User: The target is a toxin from Nitrobacteraceae: MQSSRLLRPQAREDALEIWQYIAADNETAASALLHRFDRAVQTLATNPFAGRERAELGPGIRSFPVGNYILFYVPAANAVEVVRILHAARDITTEDLG

The starting design is an antibody Fv: VH: QITLKESGPTLVKPTQTLTLTCTFSGFSLSTSYFELSWIRQPPGKALEWLASIDGKDKKFYNPSLKSRLTVTKDTSKNQVVLTMTNMDPVDTATYYCARPGVDGYDYWGQGTLVTVSS VL: DIQMTQSPSSLSTSVGDRVTITCRASQDIFSKLAWYQQKPGKAPKLLIYDASSLESGVASRFSGSGSGTDFTFTISSLQPEDVATYFCQQNYESPLTFGQGTKLEIK

Folding the sequences together gives this model.
């Protein structure tokens, strides 16, 4: 991903594990999903407040959907910091982000 | 090739505990993003998500049913097990296990009808 | 919880007709909506994901549109094999929730 420097270490691990999970069945779909994540992160970097506010999960936390997954991030000046990439079905708590 | 199959009793009495097993093949439970879900459908009604478990054994439950549900996995047998306590006739439904793909649930078992009656 | 309200609950129409089914979410789910087809005694089959994207191998007569809270599923020309119940599902936040379904029949 060209935007990997905008991901916290855990979010980079999330992206790798998601790739491995999908690629077990369909490597092309897995790679396409990583490109979707990369495009989403680039969009958020230029528009940091595009995601839904998730104040219940912590100060500054926002969410942005991509497929079955949600990017959790914090806006910064002309940038974003992606905290986690998690499956949409999960009951997300502050512990999942920390 | 991915397959999922539910197994367990088809008839239980009120107050009994239901135990269902999902046996799967074509993928591994070893990654944190592996996930299997249990979803039920009462006759003629909407599907209802019950529980999920991932490859790191993190468990997720529908809040309205959380006190009655337990989900576990056995990686050596490629199985995920759902337990639901204190069954009632309103719990009569077809129970599915399902795997999320990139978008939506694109792999489903055939489902097993569980009837709860006295 | 996000409630999904489908309309109509049932629909009877003719082969070749255009079919429209709607789904409304109780809060903003962006485009995180899927449409499923379910035939009697079978598991649901995913047709549309992310509100408007067609799943691989699904006929082009099926389509979806919408974002936010209001979503539409369309069959452009009804075929006999399309007799089924159709469900929407939000996959934006837990618990995942489904619409009540629309039973589609041929007159």
């Amino acid at each position: 991903m060209q935007s990997s420097r905008l991901l916290r270490p855990q979010a980079r691990e999330d992206a790798l594990e998601i790739w491995q999970y999908i690629a077990a069945d369909n490597e092309t779909a897995a790679s396409a999903l990583l490109h979707r994540f990369d495009r989403a992160v680039q969009t958020l970097a230029t528009n940091p407040f595009a995601g839904r506010e998730r104040a219940e999960l912590g100060p500054g936390i926002r969410s942005f959907p991509v497929g079955n997954y949600i990017l959790f991030y914090v806006p910064a000046a002309n940038a974003v910091e992606v905290v986690r990439i998690l499956h949409a079905a999960r009951d997300i708590t502050t512990e999942d982000l920390g | 090739q991915i397959t999922l199959k539910e197994s367990g009793p088809t008839l239980v009495k009120p107050t009994q505990t239901l135990t269902l097993t999902c046996t799967f093949s074509g993928f591994s439970l070893s990654t944190s993003y592996f996930e299997l879900s249990w979803i039920r459908q009462p006759p003629g009604k909407a599907l209802e998500w019950l529980a999920s478990i991932d490859g790191k054994d993190k468990k997720f439950y529908n809040p309205s049913l959380k006190s009655r549900l337990t989900v576990t996995k056995d990686t050596s047998k490629n199985q995920v097990v759902l337990t639901m306590t204190n069954m009632d006739p309103v719990d009569t439904a077809t129970y599915y296990c399902a795997r999320p793909g990139v978008d939506g649930y694109d792999y489903w078992g055939q489902g097993t009808l569980v009837t709860v009656s006295s | 919880d996000i409630q999904m309200t489908q309309s109509p609950s049932s629909l009877s129409t003719s082969v070749g007709d255009r079919v429209t089914i709607t789904c409304r979410a109780s809060q903003d789910i962006f485009s995180k909506l899927a449409w499923y087809q379910q035939k009697p005694g079978k598991a649901p089959k995913l047709l549309i994901y992310d509100a408007s994207s067609l799943e691989s191998g699904v006929a082009s007569r099926f389509s979806g549109s919408g974002s936010g809270t209001d979503f539409t599923f369309t069959i452009s020309s009804l075929q006999p094999e399309d007799v089924a119940t159709y469900f929407c599902q939000q996959n934006y936040e837990s618990p995942l929730t489904f619409g009540q379904g629309t039973k589609l029949e041929i007159k």

How does it sit?

Advisor: All structures and binding effects here are computed, not measured. With each chain numbered sequentially, the heavy-chain CDR3 loop meets target Tyr21, Ile22, Leu33, Arg36 and Asn68. The other heavy-chain loops reach the target helix around Ile18 and the loop bearing Arg90, while the light chain covers target Arg52, Pro65 and Ala89.

User: Evaluate the effect on affinity of heavy-chain Tyr33 to Arg with light-chain Glu93 to Gly.

Advisor: Predicted affinity decreases, so the start remains the baseline. Tyr33 lies against target Asp14, Glu17 and Ile18, and Glu93 pairs with target Arg52. The variant has no reliable pose, but losing either the ring or the acid could explain the drop.

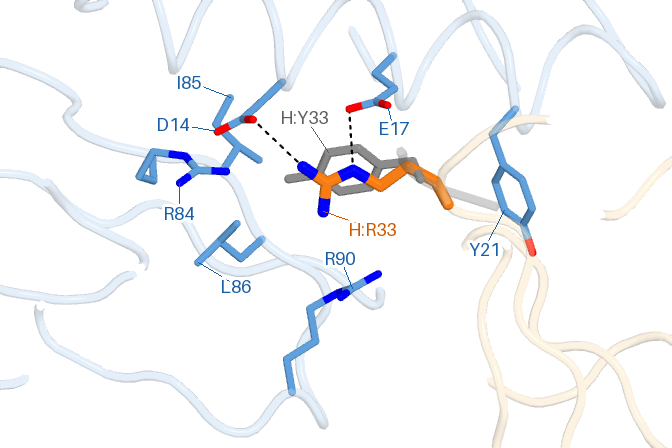
Heavy-chain Tyr33 to Arg, old side chain gray and new orange, with target residues including Asp14, Glu17 and Tyr21 in blue. The close-ups each come from a single predicted structure, whose polar contacts are dashed; some don't hold up in repeat predictions, and the text doesn't count them.

User: Is heavy-chain Glu35 to Ala, with heavy-chain Phe60 to Tyr, likely to strengthen binding?

Advisor: No, it is predicted to weaken it. Glu35 forms a salt bridge with target Arg90, and Phe60 rests on target Arg90 and Asp91. Alanine cannot keep that bridge, though the new arrangement is uncertain and neither swap is isolated.

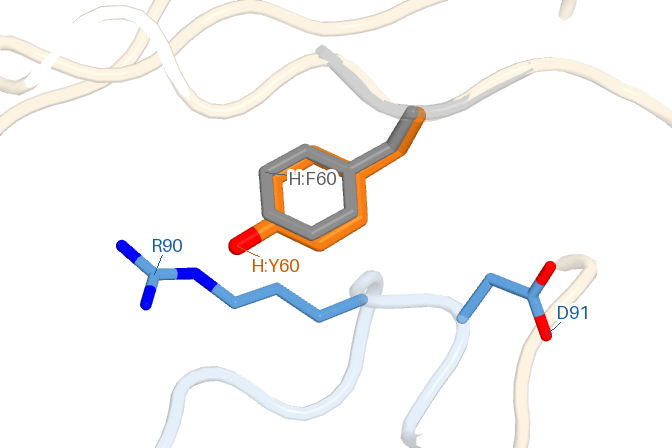
Heavy-chain Phe60 to Tyr, overlaid on the baseline pose beside target Arg90 and Asp91.

User: Does heavy-chain Asp103 to Asn, with light-chain Lys32 to Gln, make the binder stickier?

Advisor: No, less sticky in the prediction. Asp103 pairs with target Arg36, and Lys32 leans on target Pro65. Neutralizing the acid is a plausible cost, but the variant cannot be placed with confidence.

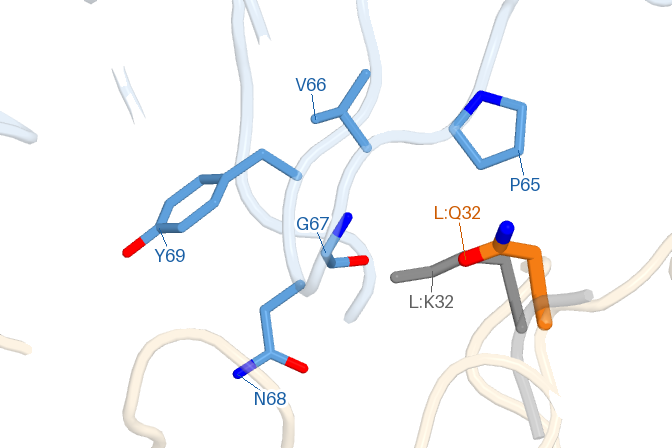
Light-chain Lys32 to Gln, overlaid on the baseline pose near target Pro65 and Gly67.

User: Classify heavy-chain Glu35 to Ile with light-chain Leu96 to Trp: enhancing, neutral or detrimental?

Advisor: Enhancing, as modelled, and both swaps enter the baseline. Position 35 trades its salt bridge with target Arg90 for packing against target His87. Leu96 touches only target Ala89, whereas the broad tryptophan ring also reaches Asn68, His87 and Ala88. Together, the added packing seems to outweigh the lost charge pair.

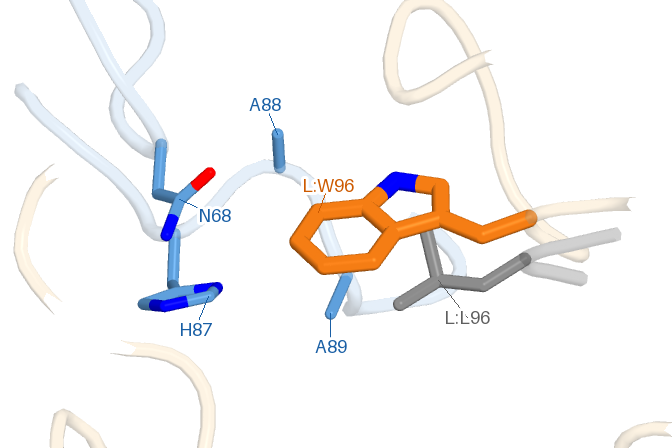
Light-chain Leu96 to Trp beside target Asn68, His87, Ala88 and Ala89.

User: Would heavy-chain Gly101 to Pro with light-chain Glu93 to Asp bind weaker than the baseline, or stronger?

Advisor: Far weaker, by prediction. The Gly101 backbone hydrogen-bonds to target Asn68, and Glu93 bridges to target Arg52. No dependable pose emerges; proline may distort the loop, and the shorter acid may reach its partner poorly.

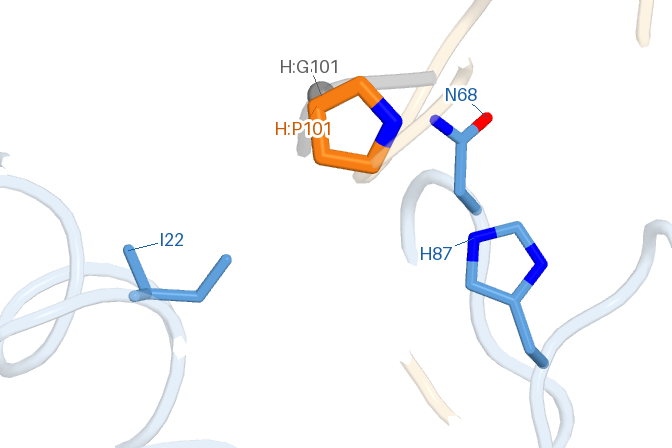
Heavy-chain Gly101 to Pro, overlaid on the baseline pose near target Ile22, Asn68 and His87.

User: What does heavy-chain Asp54 to Asn do to affinity?

Advisor: Computed affinity falls sharply. In the baseline, this CDR2 aspartate forms a salt bridge with target Arg90. Asparagine is similar in size but neutral, so the charge probably matters, although the variant's contacts are unresolved.

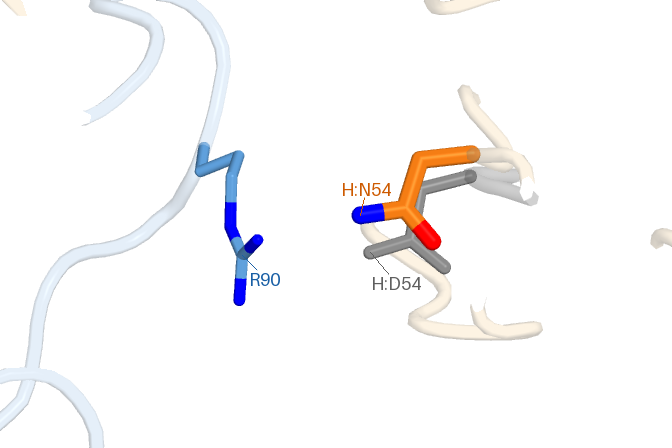
Heavy-chain Asp54 to Asn, overlaid on the baseline pose beside target Arg90.

User: Is heavy-chain Ser32 to Tyr likely to strengthen binding?

Advisor: No, it is predicted to be neutral, and serine stays. Serine grazes target Arg90, and tyrosine only skims target Arg84 and Arg90, so the extra bulk apparently finds little to grip.

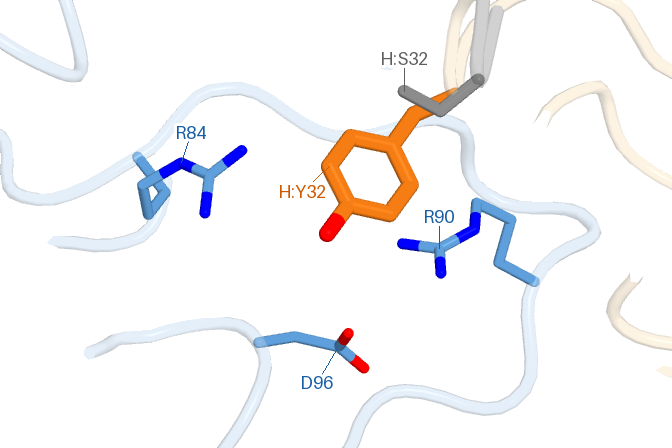
Heavy-chain Ser32 to Tyr near target Arg84, Arg90 and Asp96.

User: Do heavy-chain Pro100 to Gln and Val102 to Ser make it stickier?

Advisor: No, much less sticky, as modelled. Pro100 sits against target His87. Val102 nestles against target Ile22 and Leu33 while its backbone bonds to target Asn68. This step yields no trustworthy structure, but polar replacements plausibly sacrifice both hydrophobic contact and loop shape.

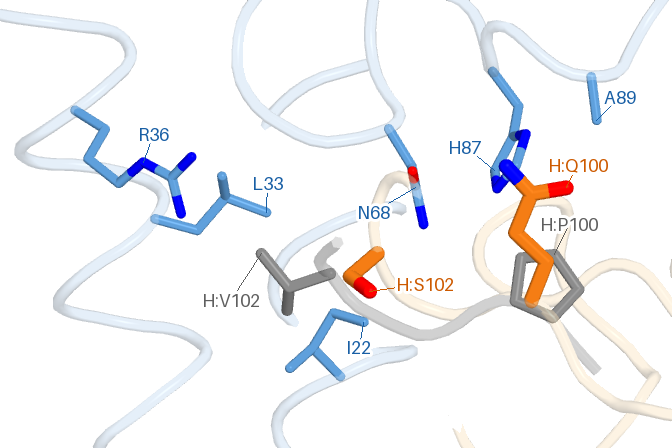
Heavy-chain Pro100 to Gln and Val102 to Ser, overlaid on the baseline pose near target Ile22, Leu33 and His87.

User: Is light-chain Trp96 to Phe enhancing, neutral or detrimental?

Advisor: Neutral in the prediction, so tryptophan stays. Phenylalanine keeps target Ala88 and Ala89 but loses Asn68 and His87, while light-chain Ser94 gains contact with target Ala89. A smaller aromatic ring appears sufficient.

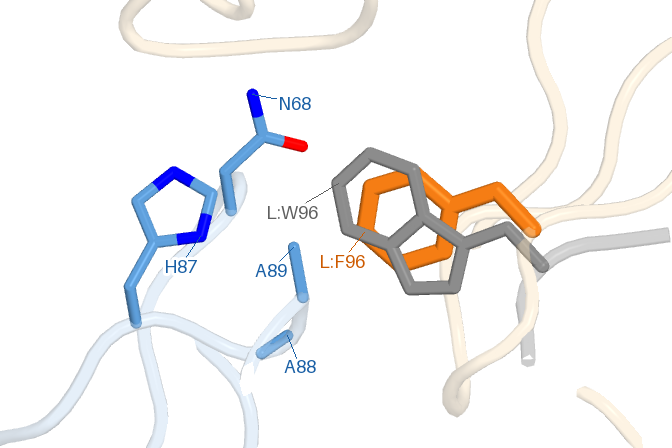
Light-chain Trp96 to Phe beside target Asn68, His87, Ala88 and Ala89.

User: Would heavy-chain Asp103 to Ser bind weaker or stronger?

Advisor: Weaker is the expectation. The salt bridge to target Arg36 disappears, and serine merely brushes target Arg36, Gly67 and Asn68. Like the earlier step with asparagine here, this suggests a need for negative charge.

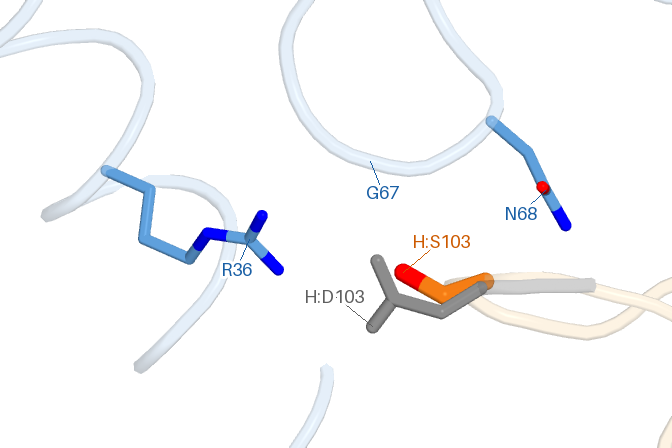
Heavy-chain Asp103 to Ser near target Arg36, Gly67 and Asn68.

User: Evaluate heavy-chain Arg99 to Leu.

Advisor: Predicted affinity decreases. Arginine lies against target Tyr21 and hydrogen-bonds to it, while the shorter, nonpolar leucine hardly reaches it. Heavy-chain Tyr33 also loses its contact with target Tyr21 and its bond to the target Ile85 backbone. New contacts, from heavy-chain Ile35 to target Ala89 and the heavy-chain Pro100 backbone to target Tyr21, apparently fail to compensate.

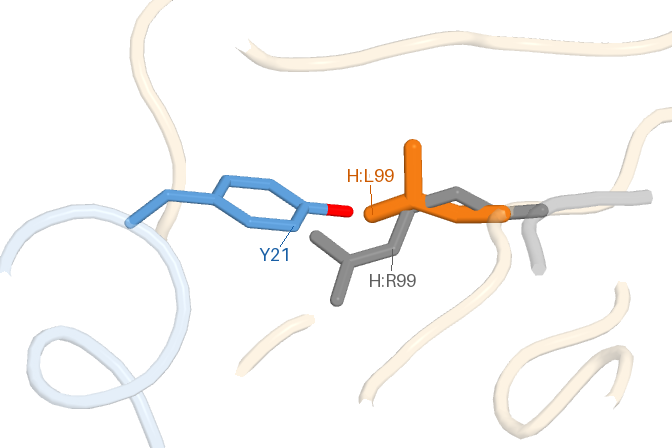
Heavy-chain Arg99 to Leu beside target Tyr21.

User: Are heavy-chain Tyr33 to Phe and Phe60 to Tyr likely to strengthen binding?

Advisor: No, predicted binding is about the same, and neither is kept. Phe33 loses hydrogen bonds to target Asp14 and the Ile85 backbone but retains most packing, including target Ile18, Tyr69 and Leu86. Tyr60 adds a hydrogen bond to target Arg90. Either the hydroxyls matter little or their effects cancel.

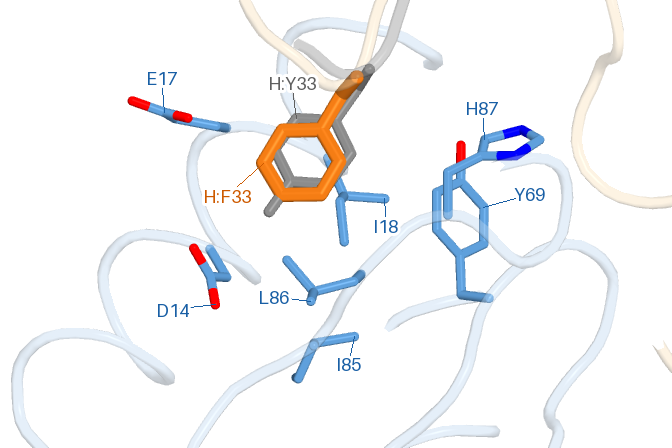
Heavy-chain Tyr33 to Phe among target Asp14, Ile18, Tyr69, Ile85 and Leu86.

User: Does heavy-chain Phe34 to Ala make it stickier?

Advisor: Yes, stickier as computed, and alanine joins the baseline. Both side chains touch target Tyr21, while neighboring heavy-chain Tyr33 loses its contact with that residue. The contacts do not explain the gain; relief of crowding is one possibility.

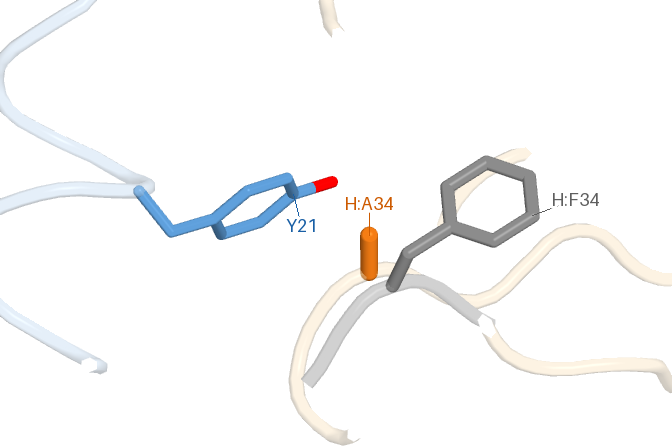
Heavy-chain Phe34 to Ala beside target Tyr21.

User: Classify heavy-chain Phe60 to Tyr with heavy-chain Val102 to Pro.

Advisor: Detrimental, by prediction. Proline keeps target Ile22 but loses Leu33 and part of the hydrogen bonding to Asn68. Tyr60 bonds to target Arg90 but leaves Asp91, and heavy-chain Asp54 loses its bridge to that arginine. Heavy-chain Arg99 and Tyr107 gain contacts with target Tyr21 and Asp25 respectively, seemingly too little to make up the difference. Either swap could be responsible.

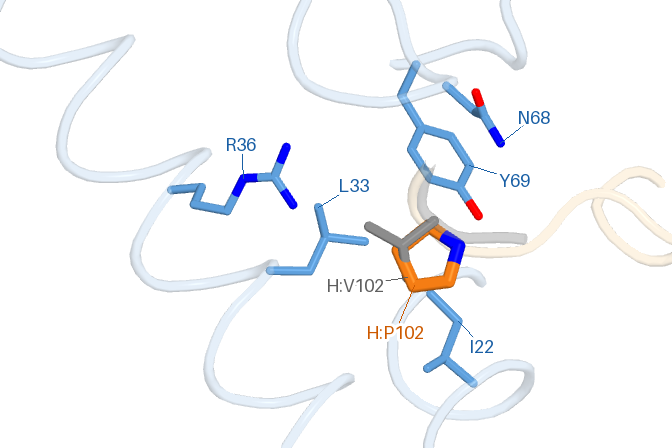
Heavy-chain Val102 to Pro near target Ile22, Leu33 and Asn68.

User: Would light-chain Lys32 to Gln with light-chain Ser94 to Gly bind weaker or stronger?

Advisor: Stronger, as modelled, and both are kept. Lys32 sits near target Arg36, a like charge; glutamine removes that likely repulsion while still touching target Pro65 and bonding to the Gly67 backbone. Gly94 replaces serine's contacts with target Ala89 by a bond between its own backbone and that of target Ala88. Elsewhere, heavy-chain Thr31 reaches target Glu17, light-chain Phe30 meets target Phe64, and light-chain Asn91 bonds to target Gly67. The credit belongs to the pair, since Gln32 also appears in an earlier, unfavorable step.

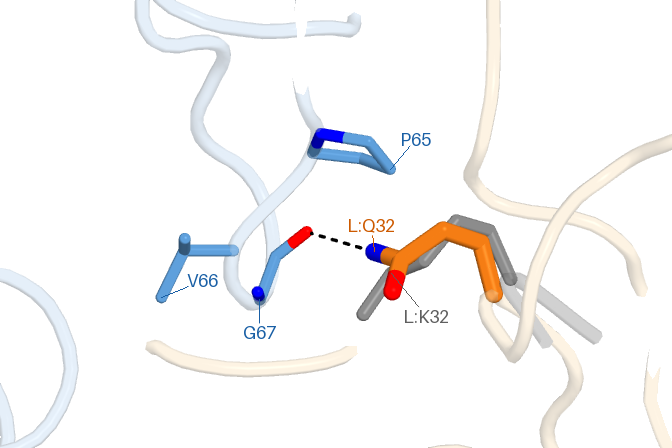
Light-chain Lys32 to Gln beside target Pro65, Val66 and Gly67.

User: Which design is best overall?

Advisor: The one with heavy-chain Ala34 and Ile35 and light-chain Gln32, Gly94 and Trp96, predicted to bind far better than the start: VH: QITLKESGPTLVKPTQTLTLTCTFSGFSLSTSYAILSWIRQPPGKALEWLASIDGKDKKFYNPSLKSRLTVTKDTSKNQVVLTMTNMDPVDTATYYCARPGVDGYDYWGQGTLVTVSS VL: DIQMTQSPSSLSTSVGDRVTITCRASQDIFSQLAWYQQKPGKAPKLLIYDASSLESGVASRFSGSGSGTDFTFTISSLQPEDVATYFCQQNYEGPWTFGQGTKLEIK

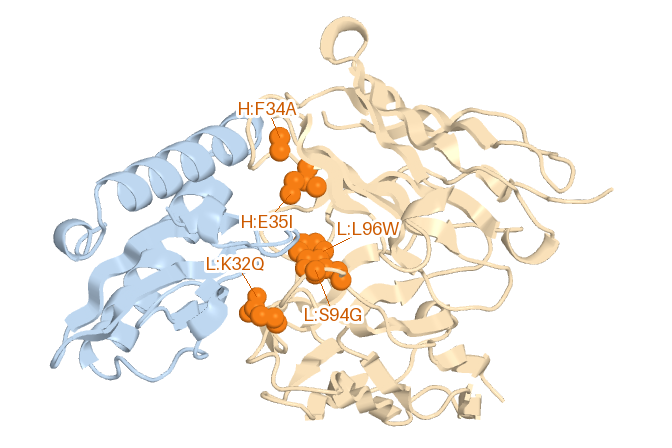
The final complex, target pale blue and binder pale orange, with side chains that differ from the start as orange spheres.

User: What does this target want from a binder?

Advisor: The predictions favor acids at heavy-chain 54 and 103, facing target Arg90 and Arg36, and less certainly glutamate at light-chain 93, facing target Arg52. They favor aromatic rings at heavy-chain 33, against the target helix, and light-chain 96, against target Ala88 and Ala89. Heavy-chain CDR3 does best keeping Arg99, which pairs with target Asp25 in the final model, along with Pro100, Gly101 and Val102, which supply nonpolar packing and backbone bonds to target Asn68.

They also favor a small residue at heavy-chain 34 and, on evidence from paired swaps, isoleucine at heavy-chain 35, neutral glutamine at light-chain 32 and glycine at light-chain 94. They argue against neutralizing heavy-chain Asp54 or Asp103, making heavy-chain 100 and 102 polar, or adding prolines to that loop.